The target is riboflavin synthase from a Poribacteria bacterium.

Target sequence: MFTGIIQEIGTIQRISPGQSCKIMIRAKRILKDVAIGDSVSVDGACLTVATFDKAGFQVDAMPETIERTTLKYLKVGSRVNMEASLKLGDKMGGHWVTGHVDGTGKILNTEKAGNSIIYEISISRELSEYLVPKGSVAVDGISLTIIECGEAAFSIGLIPHTLQNTTLVEKGIGDHVNLETDVIGKYVRRHLKGSSDGSVTEKLLRESGFI

Starting minibinder: SLEPLRLLLELMRFQMSGASPSELRRAAERIAALRRAARRAGDPRERRDARYDADQFEQMLREAERQ

Co-folded model of the target and the binder:
Amino acid sequence: MFTGIIQEIGTIQRISPGQSCKIMIRAKRILKDVAIGDSVSVDGACLTVATFDKAGFQVDAMPETIERTTLKYLKVGSRVNMEASLKLGDKMGGHWVTGHVDGTGKILNTEKAGNSIIYEISISRELSEYLVPKGSVAVDGISLTIIECGEAAFSIGLIPHTLQNTTLVEKGIGDHVNLETDVIGKYVRRHLKGSSDGSVTEKLLRESGFI
Amino acid sequence: SLEPLRLLLELMRFQMSGASPSELRRAAERIAALRRAARRAGDPRERRDARYDADQFEQMLREAERQ
């Protein structure tokens, strides 16, 4: 499990195709607490650390993961967002991010708004059903707040901290991003559709100690 | 039913705060019960959604057990 708060930008050093695609990623900060078998989010995709050394770590990616995500576009020199999996006692800075990418989107538009950049991103109709205005979405593993959403696209705003600490500022119109819809929103939408309002859900969240 | 949401929130708490062996066993039983109830549901979409829920919850439980 992840928070969608990016800890480091890594660089792809090597990609070795096969039954399990092996990807060598240059890193520094992630290595301080890494162990073999740990999960790391790479552009929002949960991957397992197979080996590591002083310069980086290697992950194994299944062919299905490569094909369903932006990982199929990676080349030597590509930059990727990275987050280590949550540990006991960690604070939740964003929202619950599983690392199971639901699909990809394409950047349709970018617009500067003061010190921020607003991105408009395409989404499949099926996945759009899980978006709500002011709700959360993970884009390339980054926890972001939805400004507006429709059946074919949604918008997000990137503040300076996010622009400076993630790869998303490097992406423009036509570029692909990984999308994961909010897991809590999925359950709320599926189990309260047409029968209850948000007050029942809010009460449950409060009683469970999450708000 | 709110059981899937309650179970999700409890499993998230296990990851953040830890869980006793008895809490983990009880969550496993609740996941199994959810999966059994889903197999009895007549609506194919409801069955598919409940299978995804149970699979997600089993993964979260395994992550909590490794702590």
């Amino acid at each position: 499990m992840f928070t969608g708060i990016i800890q480091e930008i890594g660089t792809i050093q090597r990609i070795s195709p096969g039954q399990s695609c092996k990807i060598m990623i240059r890193a520094k900060r992630i290595l301080k607490d890494v162990a073999i078998g740990d999960s790391v989010s790479v552009d929002g995709a949960c991957l397992t650390v197979a080996t590591f050394d002083k310069a980086g770590f290697q992950v194994d990616a299944m062919p299905e993961t490569i094909e369903r995500t932006t990982l199929k576009y990676l080349k030597v020199g590509s930059r990727v967002n990275m987050e280590a999996s949550l540990k006991l006692g960690d604070k939740m800075g964003g929202h619950w991010v599983t690392g199971h990418v639901d699909g990809t989107g394409k950047i349709l538009n970018t617009e500067k708004a003061g010190n921020s950049i607003i991105y408009e991103i395409s989404i499949s109709r099926e996945l759009s059903e899980y978006l709500v205005p002011k709700g959360s979405v993970a884009v390339d593993g980054i926890s972001l707040t939805i400004i507006e959403c429709g059946e074919a696209a949604f918008s997000i705003g990137l503040i300076p901290h996010t622009l400076q600490n993630t790869t998303l500022v490097e992406k423009g119109i036509g570029d692909h991003v990984n999308l994961e819809t909010d897991v809590i929103g999925k359950y709320v939408r599926r189990h309260l559709k047409g029968s209850s309002d948000g007050s029942v859900t809010e009460k449950l969240l409060r009683e469970s100690g999450f708000i | 039913s709110l059981e899937p949401l309650r179970l999700l929130l409890e499993l998230m708490r296990f990851q953040m705060s830890g869980a006793s062996p008895s809490e983990l066993r009880r969550a496993a039983e609740r996941i199994a019960a959810l999966r059994r109830a889903a197999r009895r549901a007549g609506d194919p979409r409801e069955r598919r959604d409940a299978r995804y829920d149970a699979d997600q919850f089993e993964q979260m439980l395994r992550e909590a057990e490794r702590q």

Every structure and every effect on binding described here is a computational prediction, not a measurement.

What does Q59H/R66K do to the starting design? In the binder's third helix, Gln59 rests against target His100, while Arg66 has no lasting partner.

Result: The pair is predicted to boost binding, and this candidate becomes the incumbent, the design that further substitutions build on. His59 keeps target His100, adds Cys46 and Thr98, and hydrogen-bonds to the Thr98 backbone. Lys66 hydrogen-bonds to target Ser39 and Thr48. Either substitution could account for the gain.

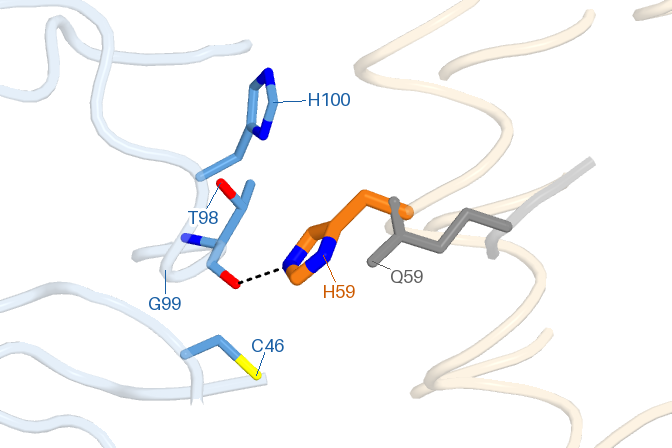
Q59H beside target Cys46, Thr98 and His100, with the old side chain gray, the new one orange and target residues blue. These views use one predicted model apiece and draw its polar contacts as dashes; some don't hold up in repeat predictions, and the text doesn't count them.

How does S1T/H59L fare? Binder Ser1 only grazes target His191, whereas His59 nestles against Cys46, Thr98 and His100.

Result: The change is computed to be unfavorable and is dropped. Thr1 remains peripheral, and Leu59 retains only target His100. Leucine's side chain cannot hydrogen-bond to the Thr98 backbone, which probably contributes.

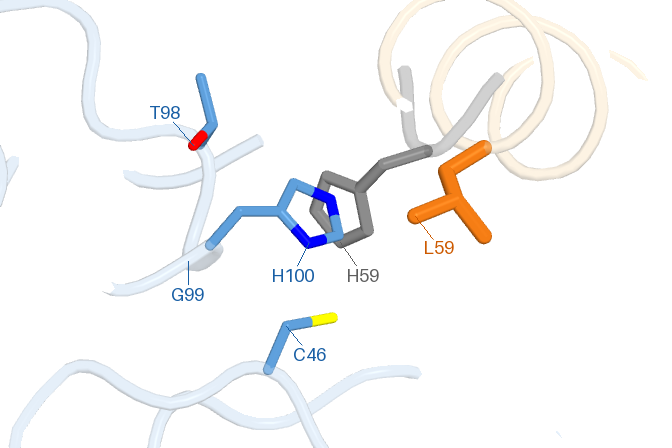
H59L near target Cys46, Thr98 and His100.

What about H59E/E63V? This replaces the same histidine along with binder Glu63, which hydrogen-bonds to target Ser39.

Result: These substitutions are predicted to diminish binding, so the incumbent stays. Glu59 hardly reaches target His100, and Val63 finds no regular partner. Lost packing and lost hydrogen bonds may both matter.

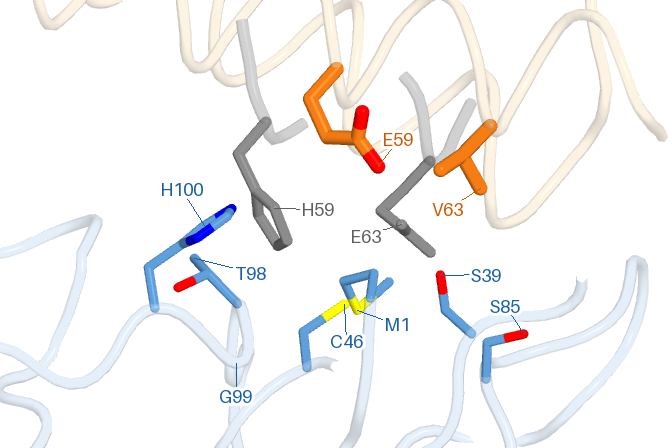
H59E/E63V with target Ser39, Cys46, Thr98 and His100.

What happens with L9E/E63D? Leu9, in the binder's first helix, lies against target Ser208 and Phe210, and Glu63 bonds to Ser39.

Result: The computed effect is unfavorable, and the candidate is set aside. It has no reliable bound structure to inspect. A charge beside target Phe210 is plausibly costly, and the shorter aspartate may not reach Ser39.

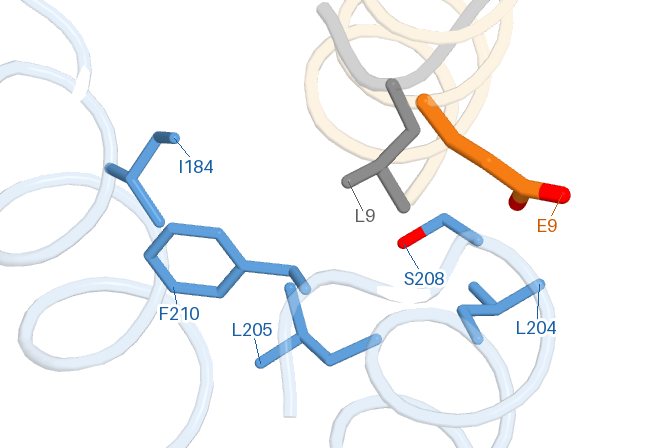
L9E among target Leu204, Ser208 and Phe210.

And L9Y/M16V? Binder Leu9 touches target Ser208 and Phe210, while Met16, farther along the helix, meets target Trp96.

Result: This pair is predicted to diminish binding and is discarded. The binder's placement is too uncertain for contacts to explain why. Tyrosine may be too bulky, or branched valine may suit the helix poorly.

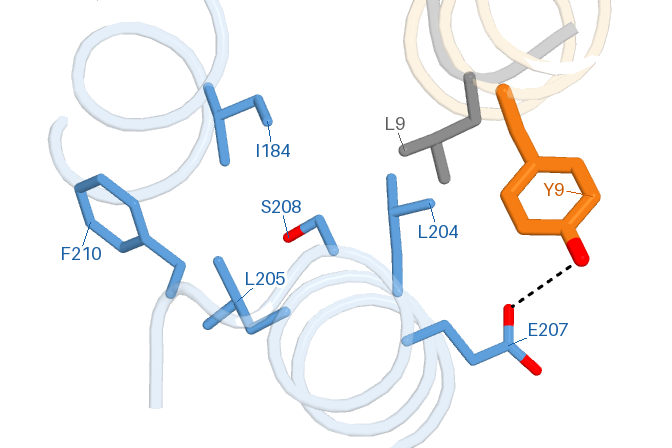
L9Y with target Leu204, Ser208 and Phe210.

What comes of D49E/Q56T? In the binder's third helix, Asp49 forms a salt bridge with target Arg190, and Gln56 leans on target Thr98 and His100.

Result: Computed to be favorable, both substitutions carry forward. Glu49 keeps the salt bridge and adds a hydrogen bond to target Tyr130, despite approaching the like-charged Glu129. Thr56 hydrogen-bonds to target His100. Glutamate's reach or threonine's hydroxyl could be responsible.

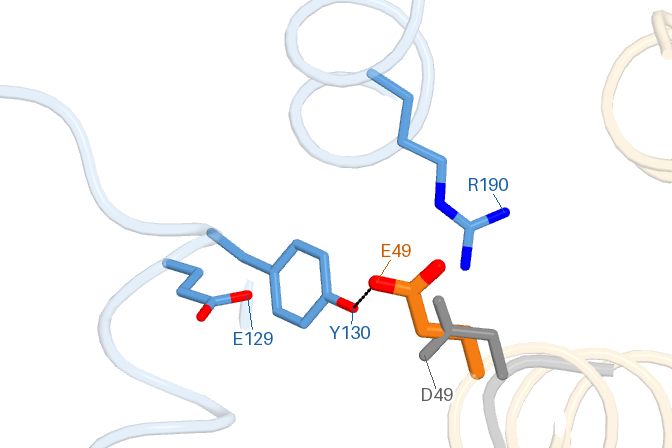
D49E beside target Glu129, Tyr130 and Arg190.

What does Y52W do alone? Binder Tyr52, also in the third helix, hydrogen-bonds to target Asp102 and touches Lys186.

Result: Tryptophan is predicted to boost binding and joins the incumbent. It preserves a hydrogen bond to Asp102 while spreading across target Arg68, His100 and Val101. The larger ring likely helps by covering more surface while still offering a hydrogen-bond donor.

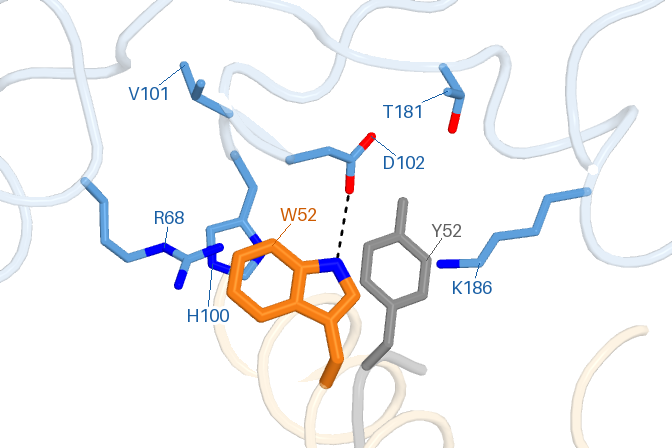
Y52W with target Arg68, His100, Val101 and Asp102.

How does M12W/Q15F compare? In the binder's first helix, Met12 sits among target Trp96, Ile184 and Phe210. Gln15 touches target Met1 and Trp96 and hydrogen-bonds to the Met1 backbone.

Result: Predicted binding is about the same, so the incumbent holds. Trp12 gains target Met1 and Met92 but gives up Ile184. Phe15 meets target Met1 and Leu86 without the hydrogen bond. Binder Met16 also loses Trp96 and Phe210, so gains and losses may cancel.

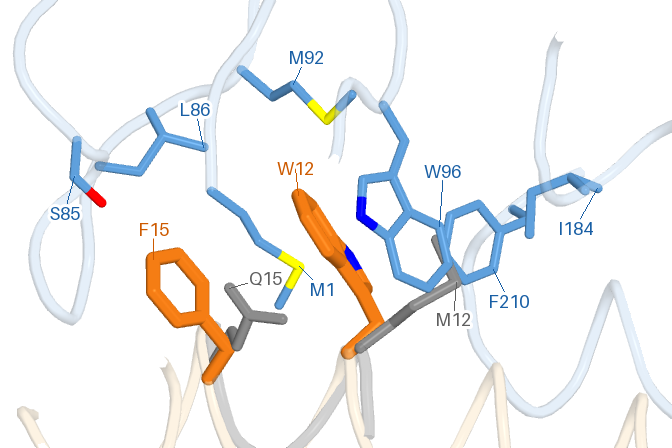
M12W/Q15F near target Met1, Leu86, Met92, Trp96 and Phe210.

What follows from M16W/M60L? Binder Met16 contacts target Trp96 and Phe210, and binder Met60 contacts Trp96 and Thr98.

Result: The pair is computed to be roughly neutral and is not kept. Trp16 shifts to target Met92, while Leu60 retains only Thr98. New contacts elsewhere, including binder Leu5 against target Val188, may offset the retreat from Trp96.

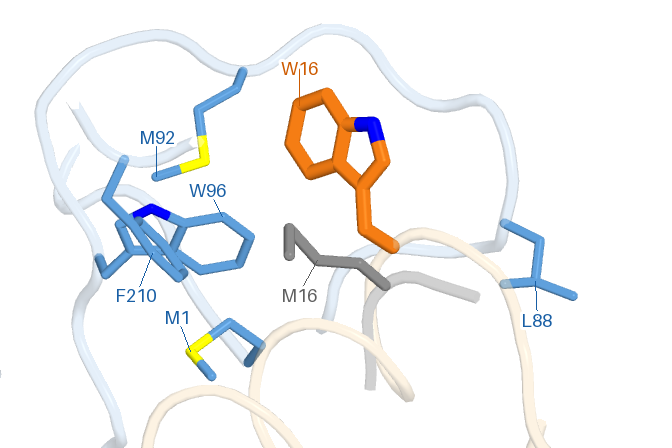
M16W with target Met92, Trp96 and Phe210.

What is the effect of H59N? Binder His59 still lies against target Cys46, Thr98 and His100, bonding to the Thr98 backbone.

Result: This substitution is predicted to diminish binding sharply, and histidine stays. Asn59 makes no persistent contact, and binder Asp53 loses a salt bridge to target Lys186. Polarity alone seems insufficient. Histidine apparently combines reach, ring packing and hydrogen bonding in a way that asparagine, leucine and glutamate do not.

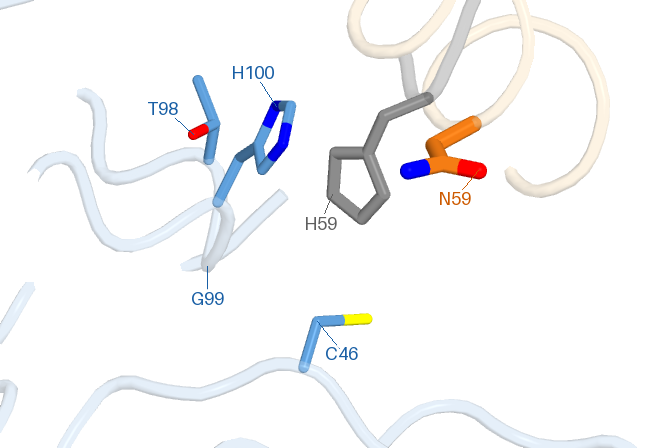
H59N beside target Cys46, Thr98 and His100.

Where does Q15D/E49R lead? Binder Gln15 engages target Met1 and Trp96, while Glu49 bonds to target Tyr130 and pairs with Arg190.

Result: The candidate is computed to be strongly unfavorable and is abandoned. Without a dependable bound structure, the reasons are conjecture. Arg49 could repel target Arg190, and Asp15 would bring a charge into largely nonpolar surroundings.

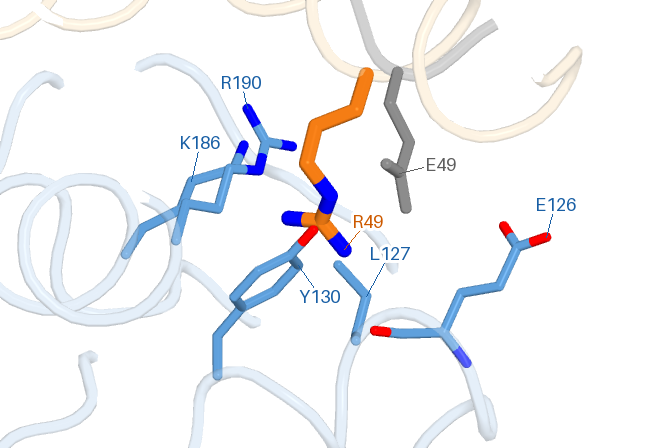
E49R overlaid on the incumbent's pose, near target Tyr130, Lys186 and Arg190.

How about L2I/R48E? Binder Leu2 touches target His191, and binder Arg48 forms a salt bridge with target Glu126.

Result: Little changes in predicted binding, and neither substitution is adopted. Ile2 adds target Leu204, Glu48 disengages, and binder Arg45 loses its bridge to target Glu129. Either these bridges matter little or the extra packing compensates.

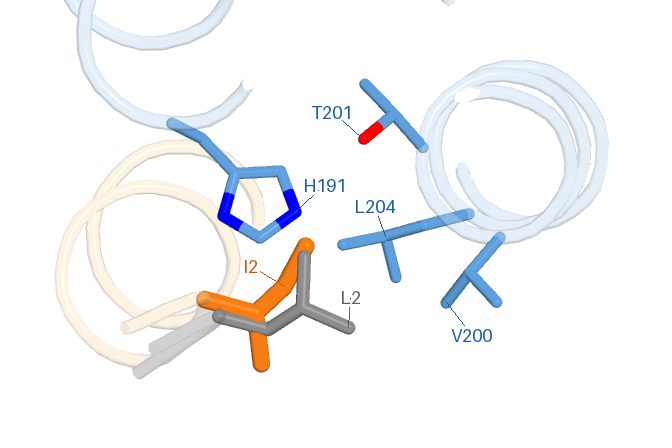
L2I with target His191 and Leu204.

What does L2I/M12W/A50G bring? On the binder, Leu2 meets target His191, Met12 meets Trp96, Ile184 and Phe210, and Ala50 has no consistent target contact.

Result: The computed effect is about neutral, leaving the incumbent in place. Ile2 again reaches target Leu204, Trp12 trades Ile184 for Met1, and Gly50 stays unengaged. Binder Met16 once more loses Trp96 and Phe210, suggesting that Trp12 crowds its neighbor.

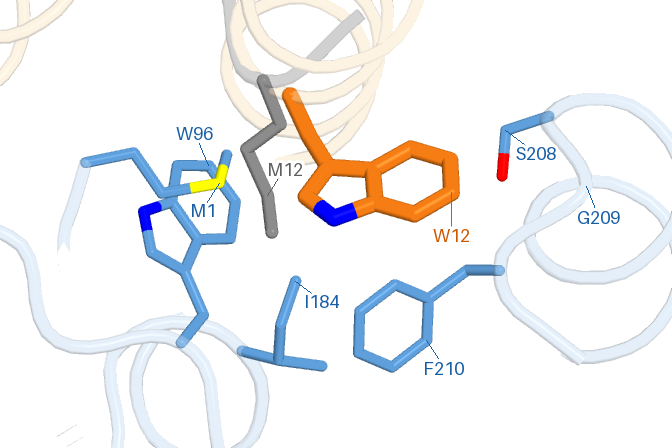
M12W among target Met1, Trp96, Ile184 and Phe210.

How does L2I/F14M/Q15F turn out? Binder Leu2 touches target His191, Phe14 skims Leu88, and Gln15 contacts Trp96 and bonds to the Met1 backbone.

Result: Together these are predicted to boost binding, and all are kept. Ile2 adds target Leu204, Met14 has no stable contact, and Phe15 settles against target Met1, Leu86 and Trp96. Binder Met16 loses Phe210 but gains Leu86 and a backbone hydrogen bond with target Gly89. Fuller nonpolar packing is a plausible cause, though no substitution can be credited alone.

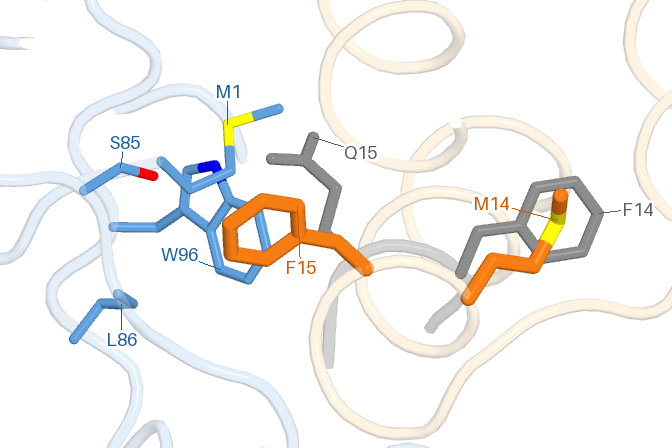
F14M/Q15F near target Met1, Leu86 and Trp96.

What happens with R45D/W52H? Binder Arg45 forms salt bridges with target Glu126 and Glu129. Trp52 covers target Arg68, His100 and Val101 and bonds to Asp102.

Result: The pair is computed to be unfavorable and is left behind. Asp45 puts a negative charge near target Glu126, and His52 keeps the Asp102 hydrogen bond but loses the packing. Repulsion and the smaller ring could each contribute.

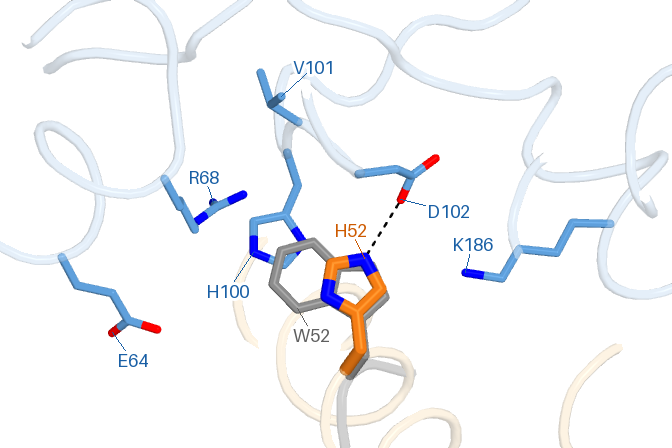
W52H with target Arg68, His100, Val101 and Asp102.

The best design overall carries L2I/F14M/Q15F/D49E/Y52W/Q56T/Q59H/R66K. Its interface is modelled with confidence, and its predicted binding is far better than the starting design's.

Final sequence: SIEPLRLLLELMRMFMSGASPSELRRAAERIAALRRAARRAGDPRERREARWDADTFEHMLREAEKQ

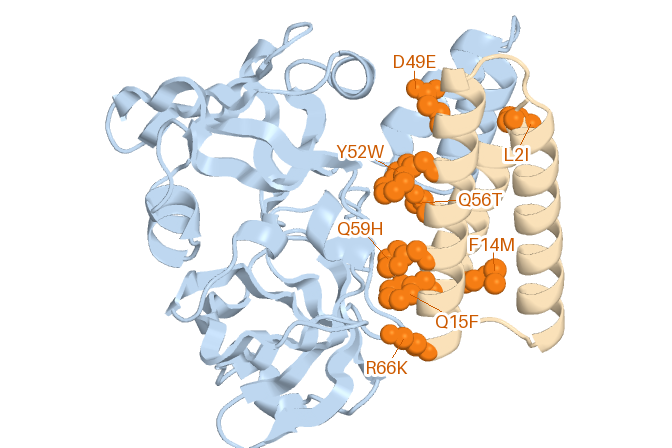
The whole final complex, with the target pale blue, the binder pale orange and substituted side chains as orange spheres.

Against this target, the predictions favor a nonpolar face on the binder's first helix. Ile2, Leu5, Leu8 and Leu9 cover the region around target Ile184, Tyr187, Leu204 and Phe210, while Met12, Phe15 and Met16 surround target Trp96. Candidates with tryptophan at 12 or 16 show no predicted gain.

On the third helix, the clearest preferences are for rings that both pack and hydrogen-bond: Trp52 at target Asp102 and His59 at the Thr98 backbone. Evidence from combined substitutions also supports an acid at 49 facing target Arg190, a base at 45 facing Glu126, and hydrogen-bonding side chains at 56, 63 and 66 for target His100, Ser39 and Thr48.

The predictions argue against replacing His59 or shrinking Trp52. More tentatively, they disfavor reversing the charge at 45 or 49, placing acids at 9 or 15, and combining Tyr9 with Val16.